Binder design review for a Micrococcales TfoX/Sxy family protein

A tryptophan on a beta strand is the landmark of this site on a TfoX/Sxy family protein from Micrococcales, where it keeps company with methionines, leucines and several arginines. All structures and outcomes here are computed rather than measured, and real binding may differ.

Target sequence: MELVDRVRAALPRAQERRMFGGTGFLVDGALACSVSPRGLLVRTGRELFAGLVRRPGVAPMVMGGRTSRGWVHVAPDALGDDASLREWVEVAVSAARAAG

Starting minibinder, 94 residues: MKEWVKFFYEFVLSFAKKNKSEKEYEEVKRYYERLKKGEEEESLKRLGKIVLKNKKRLEKVLSKKEIKKFEKLIENINEDNFDELIDLLYLIMI

The starting binder, which is the first parent, makes much of its contact through helix 6 and its C-terminus. Its Leu91 rests on target Trp71, its Tyr90 on target Leu41, Met61 and Met63, and its Ile94 on target Met19. Binder Glu66, Asp83 and Asp87 form salt bridges with target Arg43, Arg66 and Arg46, respectively. A mutant becomes the parent only if it is predicted to bind better.

1. Benchmarked against the parent, K60V+L91D ranks lower for predicted binding. In the parent, binder Lys60 only grazes target Arg17 and Leu26, while binder Leu91 lies against target Trp71. The mutant cannot be placed reliably on the target. Putting a carboxylate against the indole ring is a plausible cost, but the two mutations are not separated.

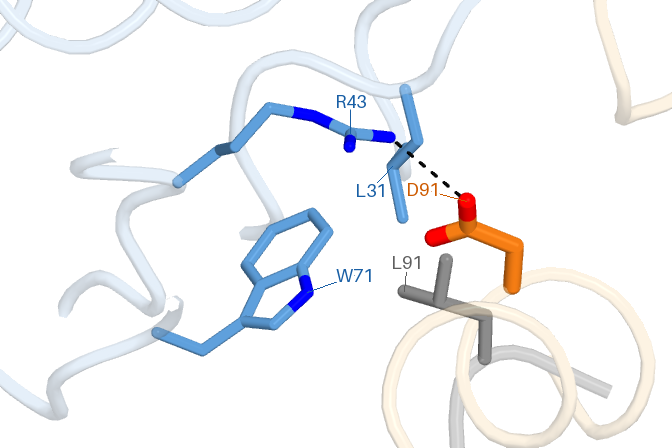
L91D is shown with the old side chain in gray, the new one in orange, and target Leu31, Arg43 and Trp71 in blue. These views use one predicted model apiece and draw its polar contacts as dashes; the text follows the consensus of the predictions, so the two can differ.

2. When you put F7W+E66A into the binder, predicted affinity falls. Binder Phe7, in helix 1, normally covers target Met63 and Gly64, and binder Glu66, in helix 5, pairs with target Arg43. No dependable binding mode emerges. Alanine cannot make the salt bridge and tryptophan may crowd the target loop, so either could be responsible.

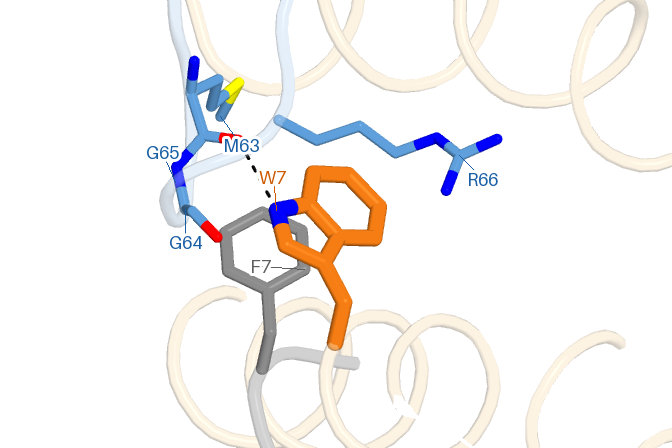
F7W is shown beside target Met63, Gly64, Gly65 and Arg66.

3. Versus the parent, L89I is predicted to bind about equally well, and it is not kept. Both isomers merely brush target Met63 from helix 6, which probably makes their shape unimportant. Elsewhere, gains such as hydrogen bonds from binder Ser63 and Lys65 to the target backbone come with losses, including binder Val61's contact with target Met19.

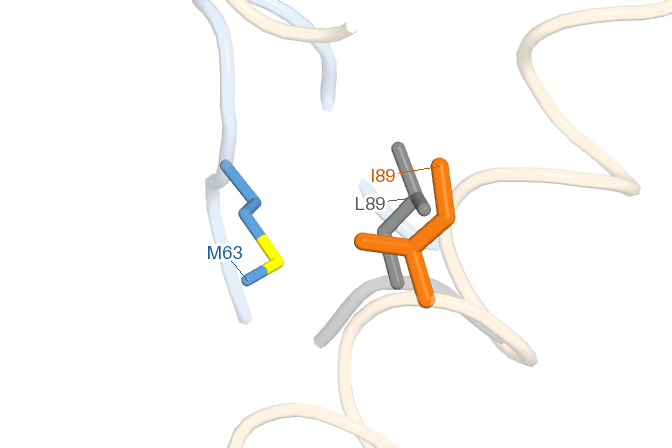
L89I is shown with target Met63.

4. K18R ranks about level with the parent for computed binding, so the parent stands. Lysine and arginine at this helix 1 position both lean on target Phe20. Each offers a long chain with a positive tip, and the ring appears to accept either.

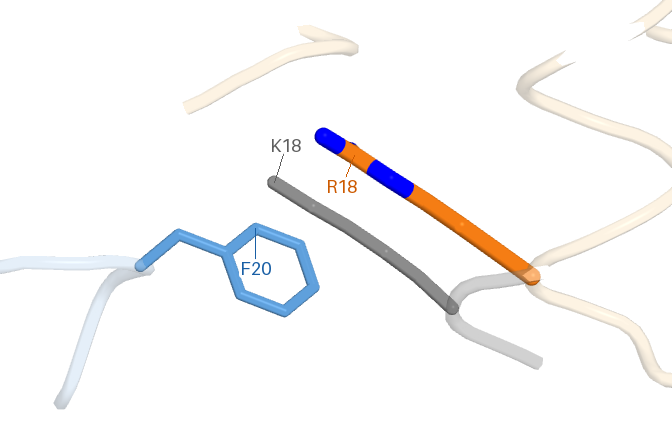
K18R is shown next to target Phe20.

5. With L62T+L91E+I94P in the binder, expected affinity falls. Binder Leu62, in a loop, has only a glancing contact with target Gly29, but the other two positions are more engaged: Leu91 with target Trp71, and Ile94 with target Met19 and the backbone of target Phe20. The mutant's placement is uncertain. Glutamate brings charge to a nonpolar contact and proline removes a backbone NH, and either could hurt.

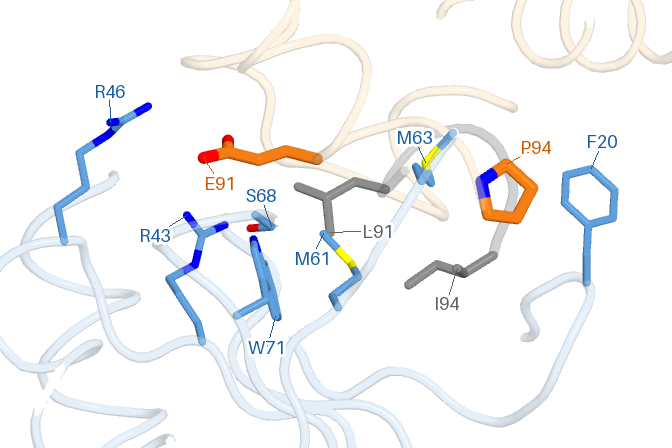
I94P and L91E are laid onto the parent's pose, among target residues including Phe20, Arg43, Met61 and Trp71.

6. Versus the parent, L91I is predicted to bind better, and it is carried forward. Isoleucine sits on target Trp71 as leucine does. Binder Lys65 gains a hydrogen bond to the backbone of target Ala98, while binder Tyr90 loses one to target His73. Branching closer to the backbone may fit the indole better, though the contacts do not clearly explain the gain.

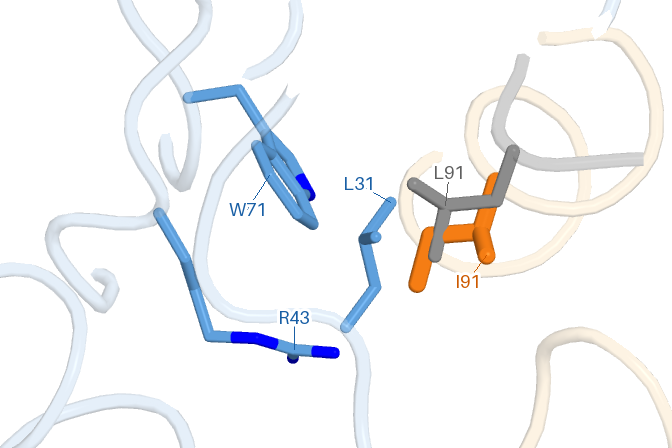
L91I is shown with target Leu31, Arg43 and Trp71.

7. Benchmarked against the new parent, D83W+E84R+I94V ranks far lower for predicted binding. In the parent, binder Asp83 pairs with target Arg66 and Arg69, binder Glu84 skims target Arg46, and binder Ile94 touches target Met19 and Leu41. No reliable complex is obtained. Removing two helix 6 acids and adding a positive charge probably suits these arginines poorly, although the shorter valine may also contribute.

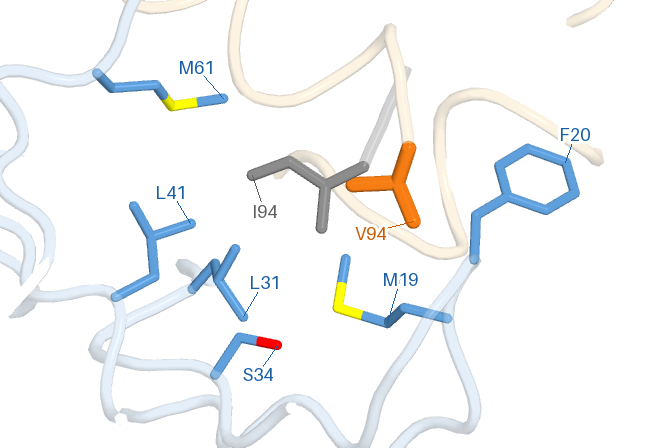
I94V is laid onto the parent's pose near target Met19, Phe20, Leu31 and Leu41.

8. When you put K60R+L62M into the binder, modelled affinity rises, and both mutations join the parent. Where lysine makes only light contact from helix 4, binder Arg60 forms backbone-mediated hydrogen bonds with target Arg17 and Arg18, despite the nearby positive charge of Arg17. Binder Met62 grazes target Gly29 just as leucine does. The new bonds point to the arginine, but neither mutation is tested alone.

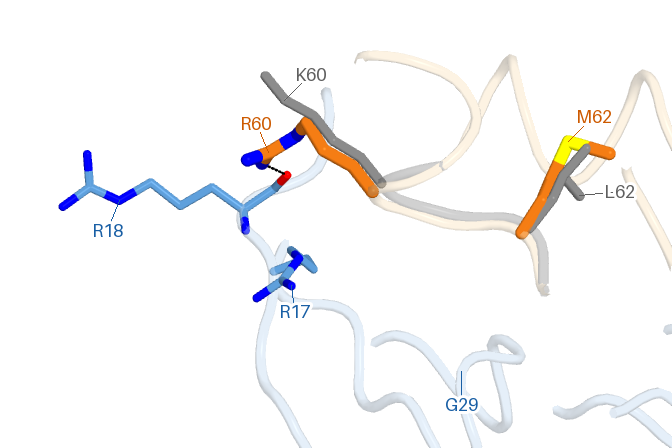
K60R and L62M are shown with target Arg17, Arg18 and Gly29.

9. Versus the parent, E66K is predicted to bind far worse. The binder's glutamate pairs with target Arg43 and rests on target Ala99, whereas the lysine mutant has no trustworthy docked position. Reversing the charge likely turns attraction into repulsion, and this time the loss belongs to one position.

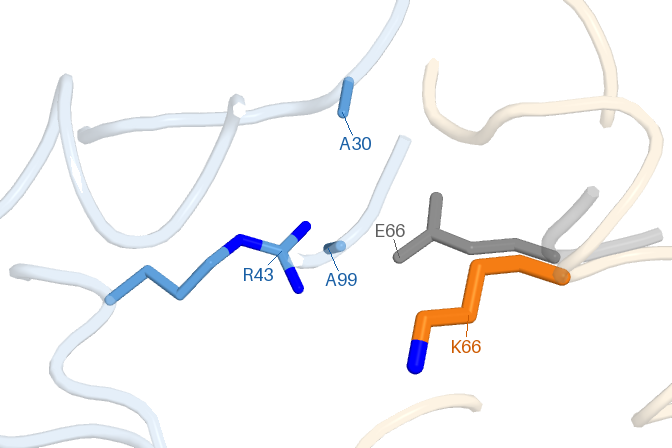
E66K is shown with target Ala30, Arg43 and Ala99.

10. Set against the parent, I91Y ranks lower for computed binding. Tyrosine keeps isoleucine's contacts with target Leu31 and Trp71, and binder Phe7 and Phe11 gain contacts with target Arg66 and Met63. However, binder Arg60 loses its hydrogen bond with target Arg17. The larger ring may shift how the whole binder sits.

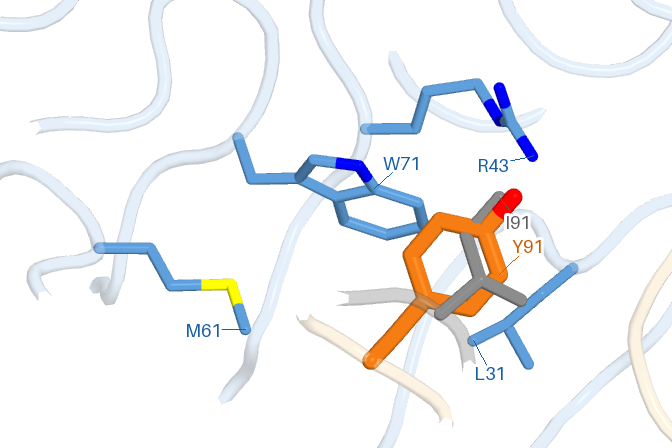
I91Y is shown among target Leu31, Arg43, Met61 and Trp71.

11. When you put E3N+K65E into the binder, predicted affinity roughly holds, and neither mutation is kept. Binder Glu3, in helix 1, brushes target Gly64 and Gly65, while asparagine makes no lasting contact. Binder position 65, in helix 5, leans on target Gly100 with either charge, suggesting that its charge matters little.

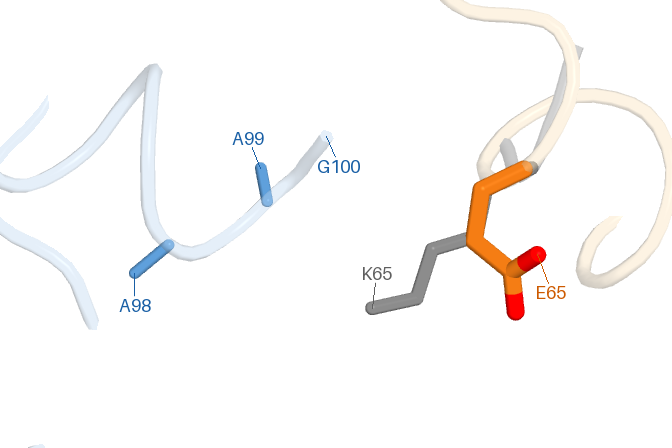
K65E is shown beside target Ala98, Ala99 and Gly100.

12. Compared with the parent, E66S is expected to bind far worse. Serine loses the salt bridge to target Arg43 and scarcely reaches target Ala99, and binder Arg60 loses its hydrogen bond to the backbone of target Arg18. Because serine adds neither bulk nor positive charge, the result suggests that losing the glutamate's interactions is costly in itself.

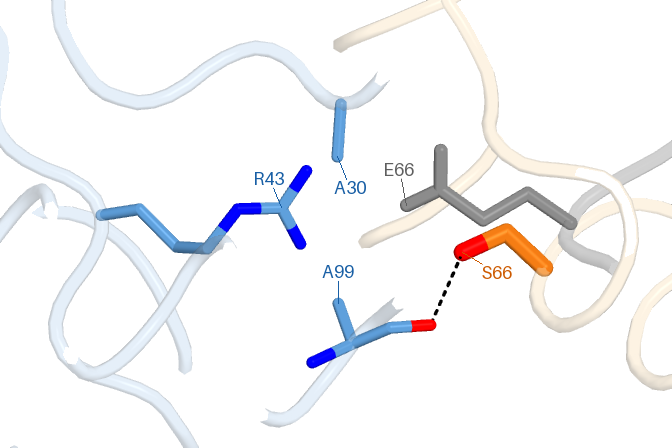
E66S is shown with target Ala30, Arg43 and Ala99.

13. Benchmarked against the parent, W4R+F7D+I94F ranks far lower for modelled binding. The parent's Trp4 and Phe7 cover target Arg66, Met63 and Gly64, and its Ile94 nestles against target Met19, Leu31 and Leu41. The mutant's binding geometry is unresolved. Two helix 1 aromatics become charged and the terminal side chain grows, so the damage could come from either end.

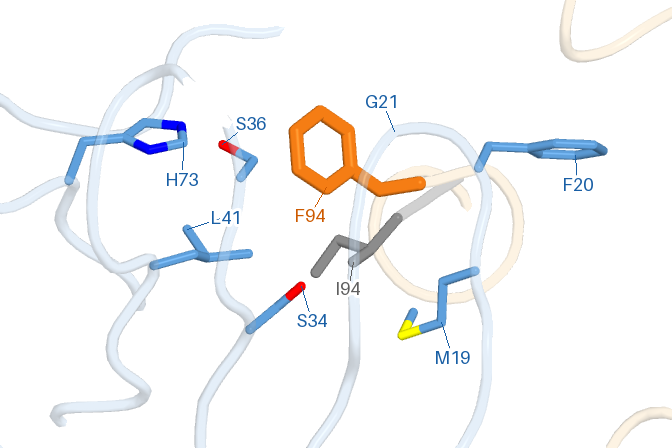
I94F is shown with target residues including Met19, Phe20, Leu41 and His73.

14. Introducing E66I+L89A makes predicted affinity fall steeply. No convincing arrangement on the target remains. Binder Leu89 has no persistent target contact in the parent, so the lost pairing of binder Glu66 with target Arg43 is the likelier cause, though alanine could also disturb the binder's own packing.

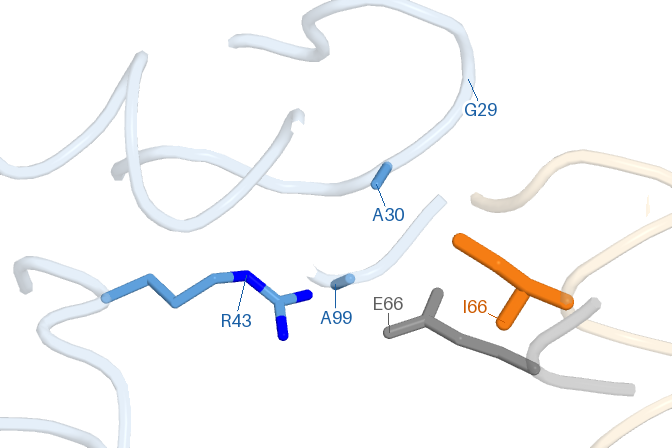
E66I is shown with target Gly29, Ala30, Arg43 and Ala99.

15. Versus the parent, I86A is predicted to bind far better, and it is carried forward. Isoleucine in helix 6 presses on target Arg66, which alanine hardly reaches. Binder Phe7 now meets that arginine, binder Asp83 gains a backbone hydrogen bond with target Arg46, and binder Ile94 reaches target Trp71, while binder Asp87 loses its hydrogen bond to target Ser68. Trimming the side chain may let the surrounding interface settle closer.

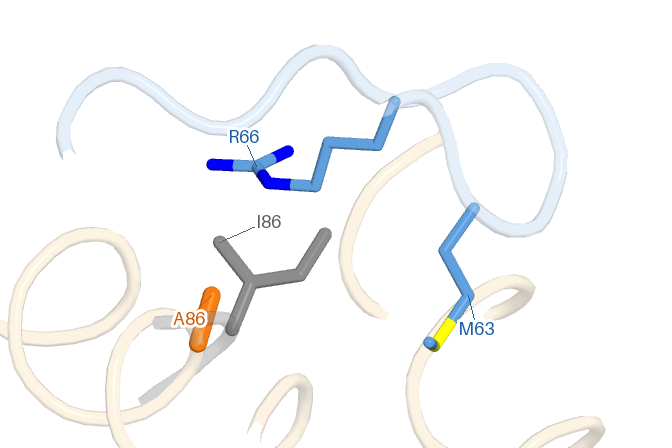
I86A is shown next to target Met63 and Arg66.

16. Against this new parent, E66F ranks far lower for predicted binding. Phenylalanine cannot replace the salt bridge from binder Glu66 to target Arg43, and the mutant cannot be positioned with any certainty. A large nonpolar side chain thus fares poorly, as do serine and lysine, which supports a need for negative charge here.

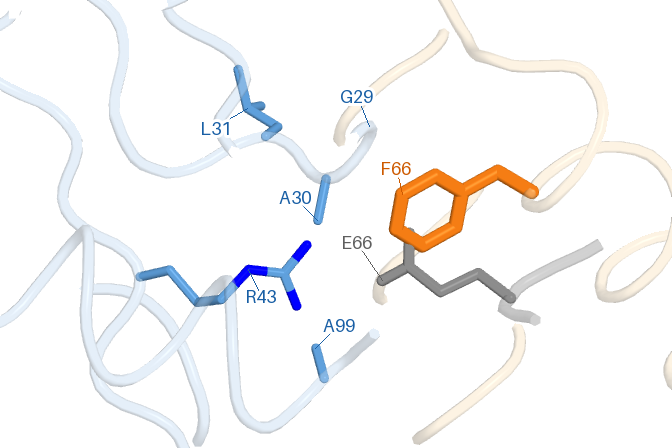
E66F is shown with target Gly29, Ala30, Leu31, Arg43 and Ala99.

17. When you put F7D+E66R+Y90W into the binder, computed affinity drops sharply. In the parent, Phe7 lies on target Met63, Gly64 and Arg66, and binder Tyr90 on target Met61, Met63 and Ser68. The mutant yields no reliable complex. Reversing the charge opposite target Arg43 could be enough to explain the loss, so little can be concluded about tryptophan at binder position 90.

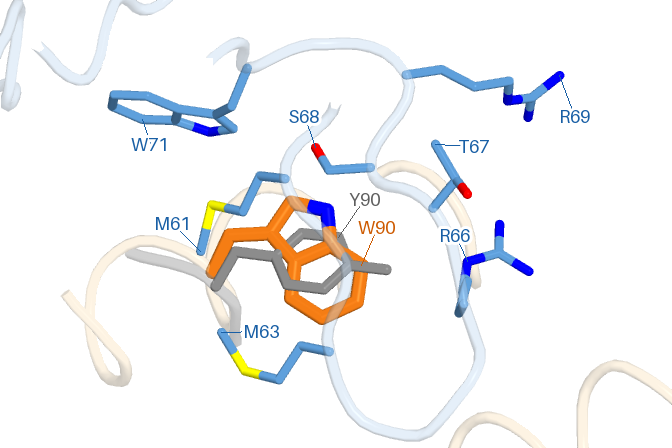
Y90W is shown among target residues including Met61, Met63, Ser68 and Trp71.

18. Versus the parent, K18R+K20G+E24D is predicted to bind better, and all three mutations are kept. Binder Arg18 touches target Phe20 more lightly than lysine does. Binder positions 20, in a loop, and 24, in helix 2, have no sustained target contact before or after, and binder Ile94 loses its backbone hydrogen bond with target Phe20. These contacts do not explain the improvement. K18R alone is about neutral in an earlier parent, so an effect on the binder's own conformation is possible.

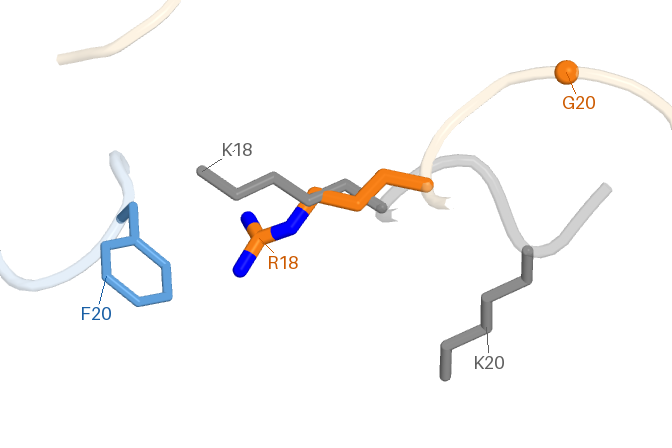
K18R and K20G are shown with target Phe20.

19. Benchmarked against the parent, E66L+I94F ranks far lower for predicted binding. The parent's Glu66 pairs with target Arg43, and its Ile94 is surrounded by target Met19, Leu31, Leu41, Met61, Met63 and Trp71. The mutant has no well-defined placement. Leucine removes the charge and phenylalanine may overfill the nonpolar cluster, but their shares cannot be separated.

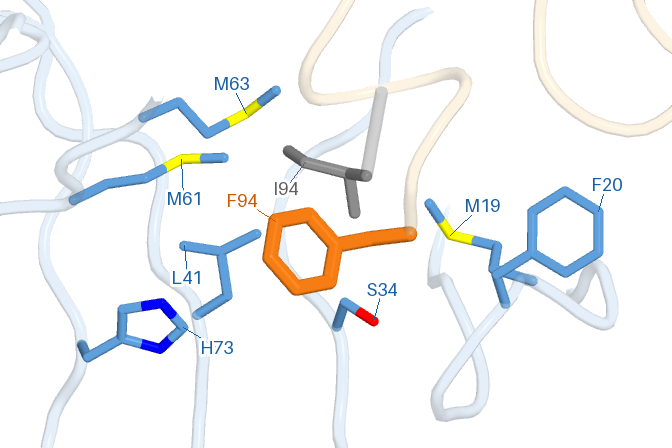
I94F is shown with target residues including Met19, Leu41, Met61 and Met63.

The best design is mutant 18, which carries K18R+K20G+E24D+K60R+L62M+I86A+L91I relative to the start. It is predicted to bind far better than the starting binder, and its interface is modelled with confidence.

Final sequence: MKEWVKFFYEFVLSFAKRNGSEKDYEEVKRYYERLKKGEEEESLKRLGKIVLKNKKRLERVMSKKEIKKFEKLIENINEDNFDELADLLYIIMI

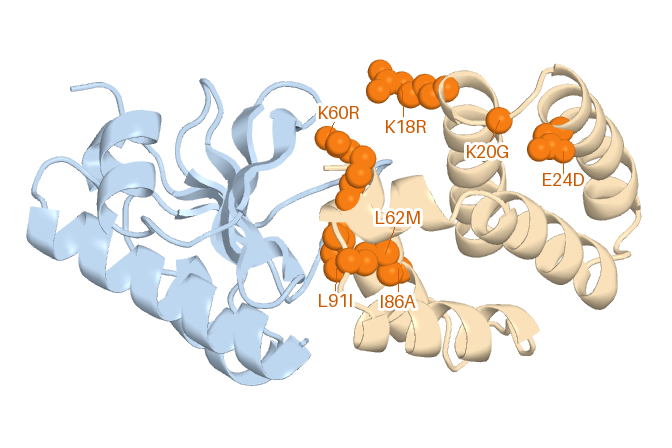
The final complex is shown with the target in pale blue, the binder in pale orange, and side chains that differ from the start as orange spheres.

The predictions favor a binder that meets this target's arginines with acids. The clearest case is binder Glu66 opposite target Arg43, since every mutant that replaces it fares worse, and lysine, serine and phenylalanine each cause a large predicted loss alone. Binder Asp83 pairs with target Arg66 and Arg69, and binder Asp87 with target Arg46, though neither is tested in isolation. Binder Glu3 also pairs with target Arg66 in the final model, but is replaceable in an earlier parent.

On the nonpolar surface, the predictions favor compact aliphatic side chains: isoleucine at binder position 91 against target Leu31 and Trp71, and alanine at binder position 86 beside target Arg66. Binder Ile94 fills the methionine and leucine cluster, binder Phe7 and Tyr90 lay aromatic rings on the target loop from Met61 to Ser68, and binder Arg60 hydrogen bonds along the target strand at Arg17 and Arg18. Support for these four comes only from contacts and combined mutations.

The changes to avoid, as modelled, are removing the acid at binder position 66, restoring isoleucine's bulk at 86 and placing tyrosine at 91. With less certainty, the same goes for acids at binder positions 7 and 91 and for replacing the terminal isoleucine.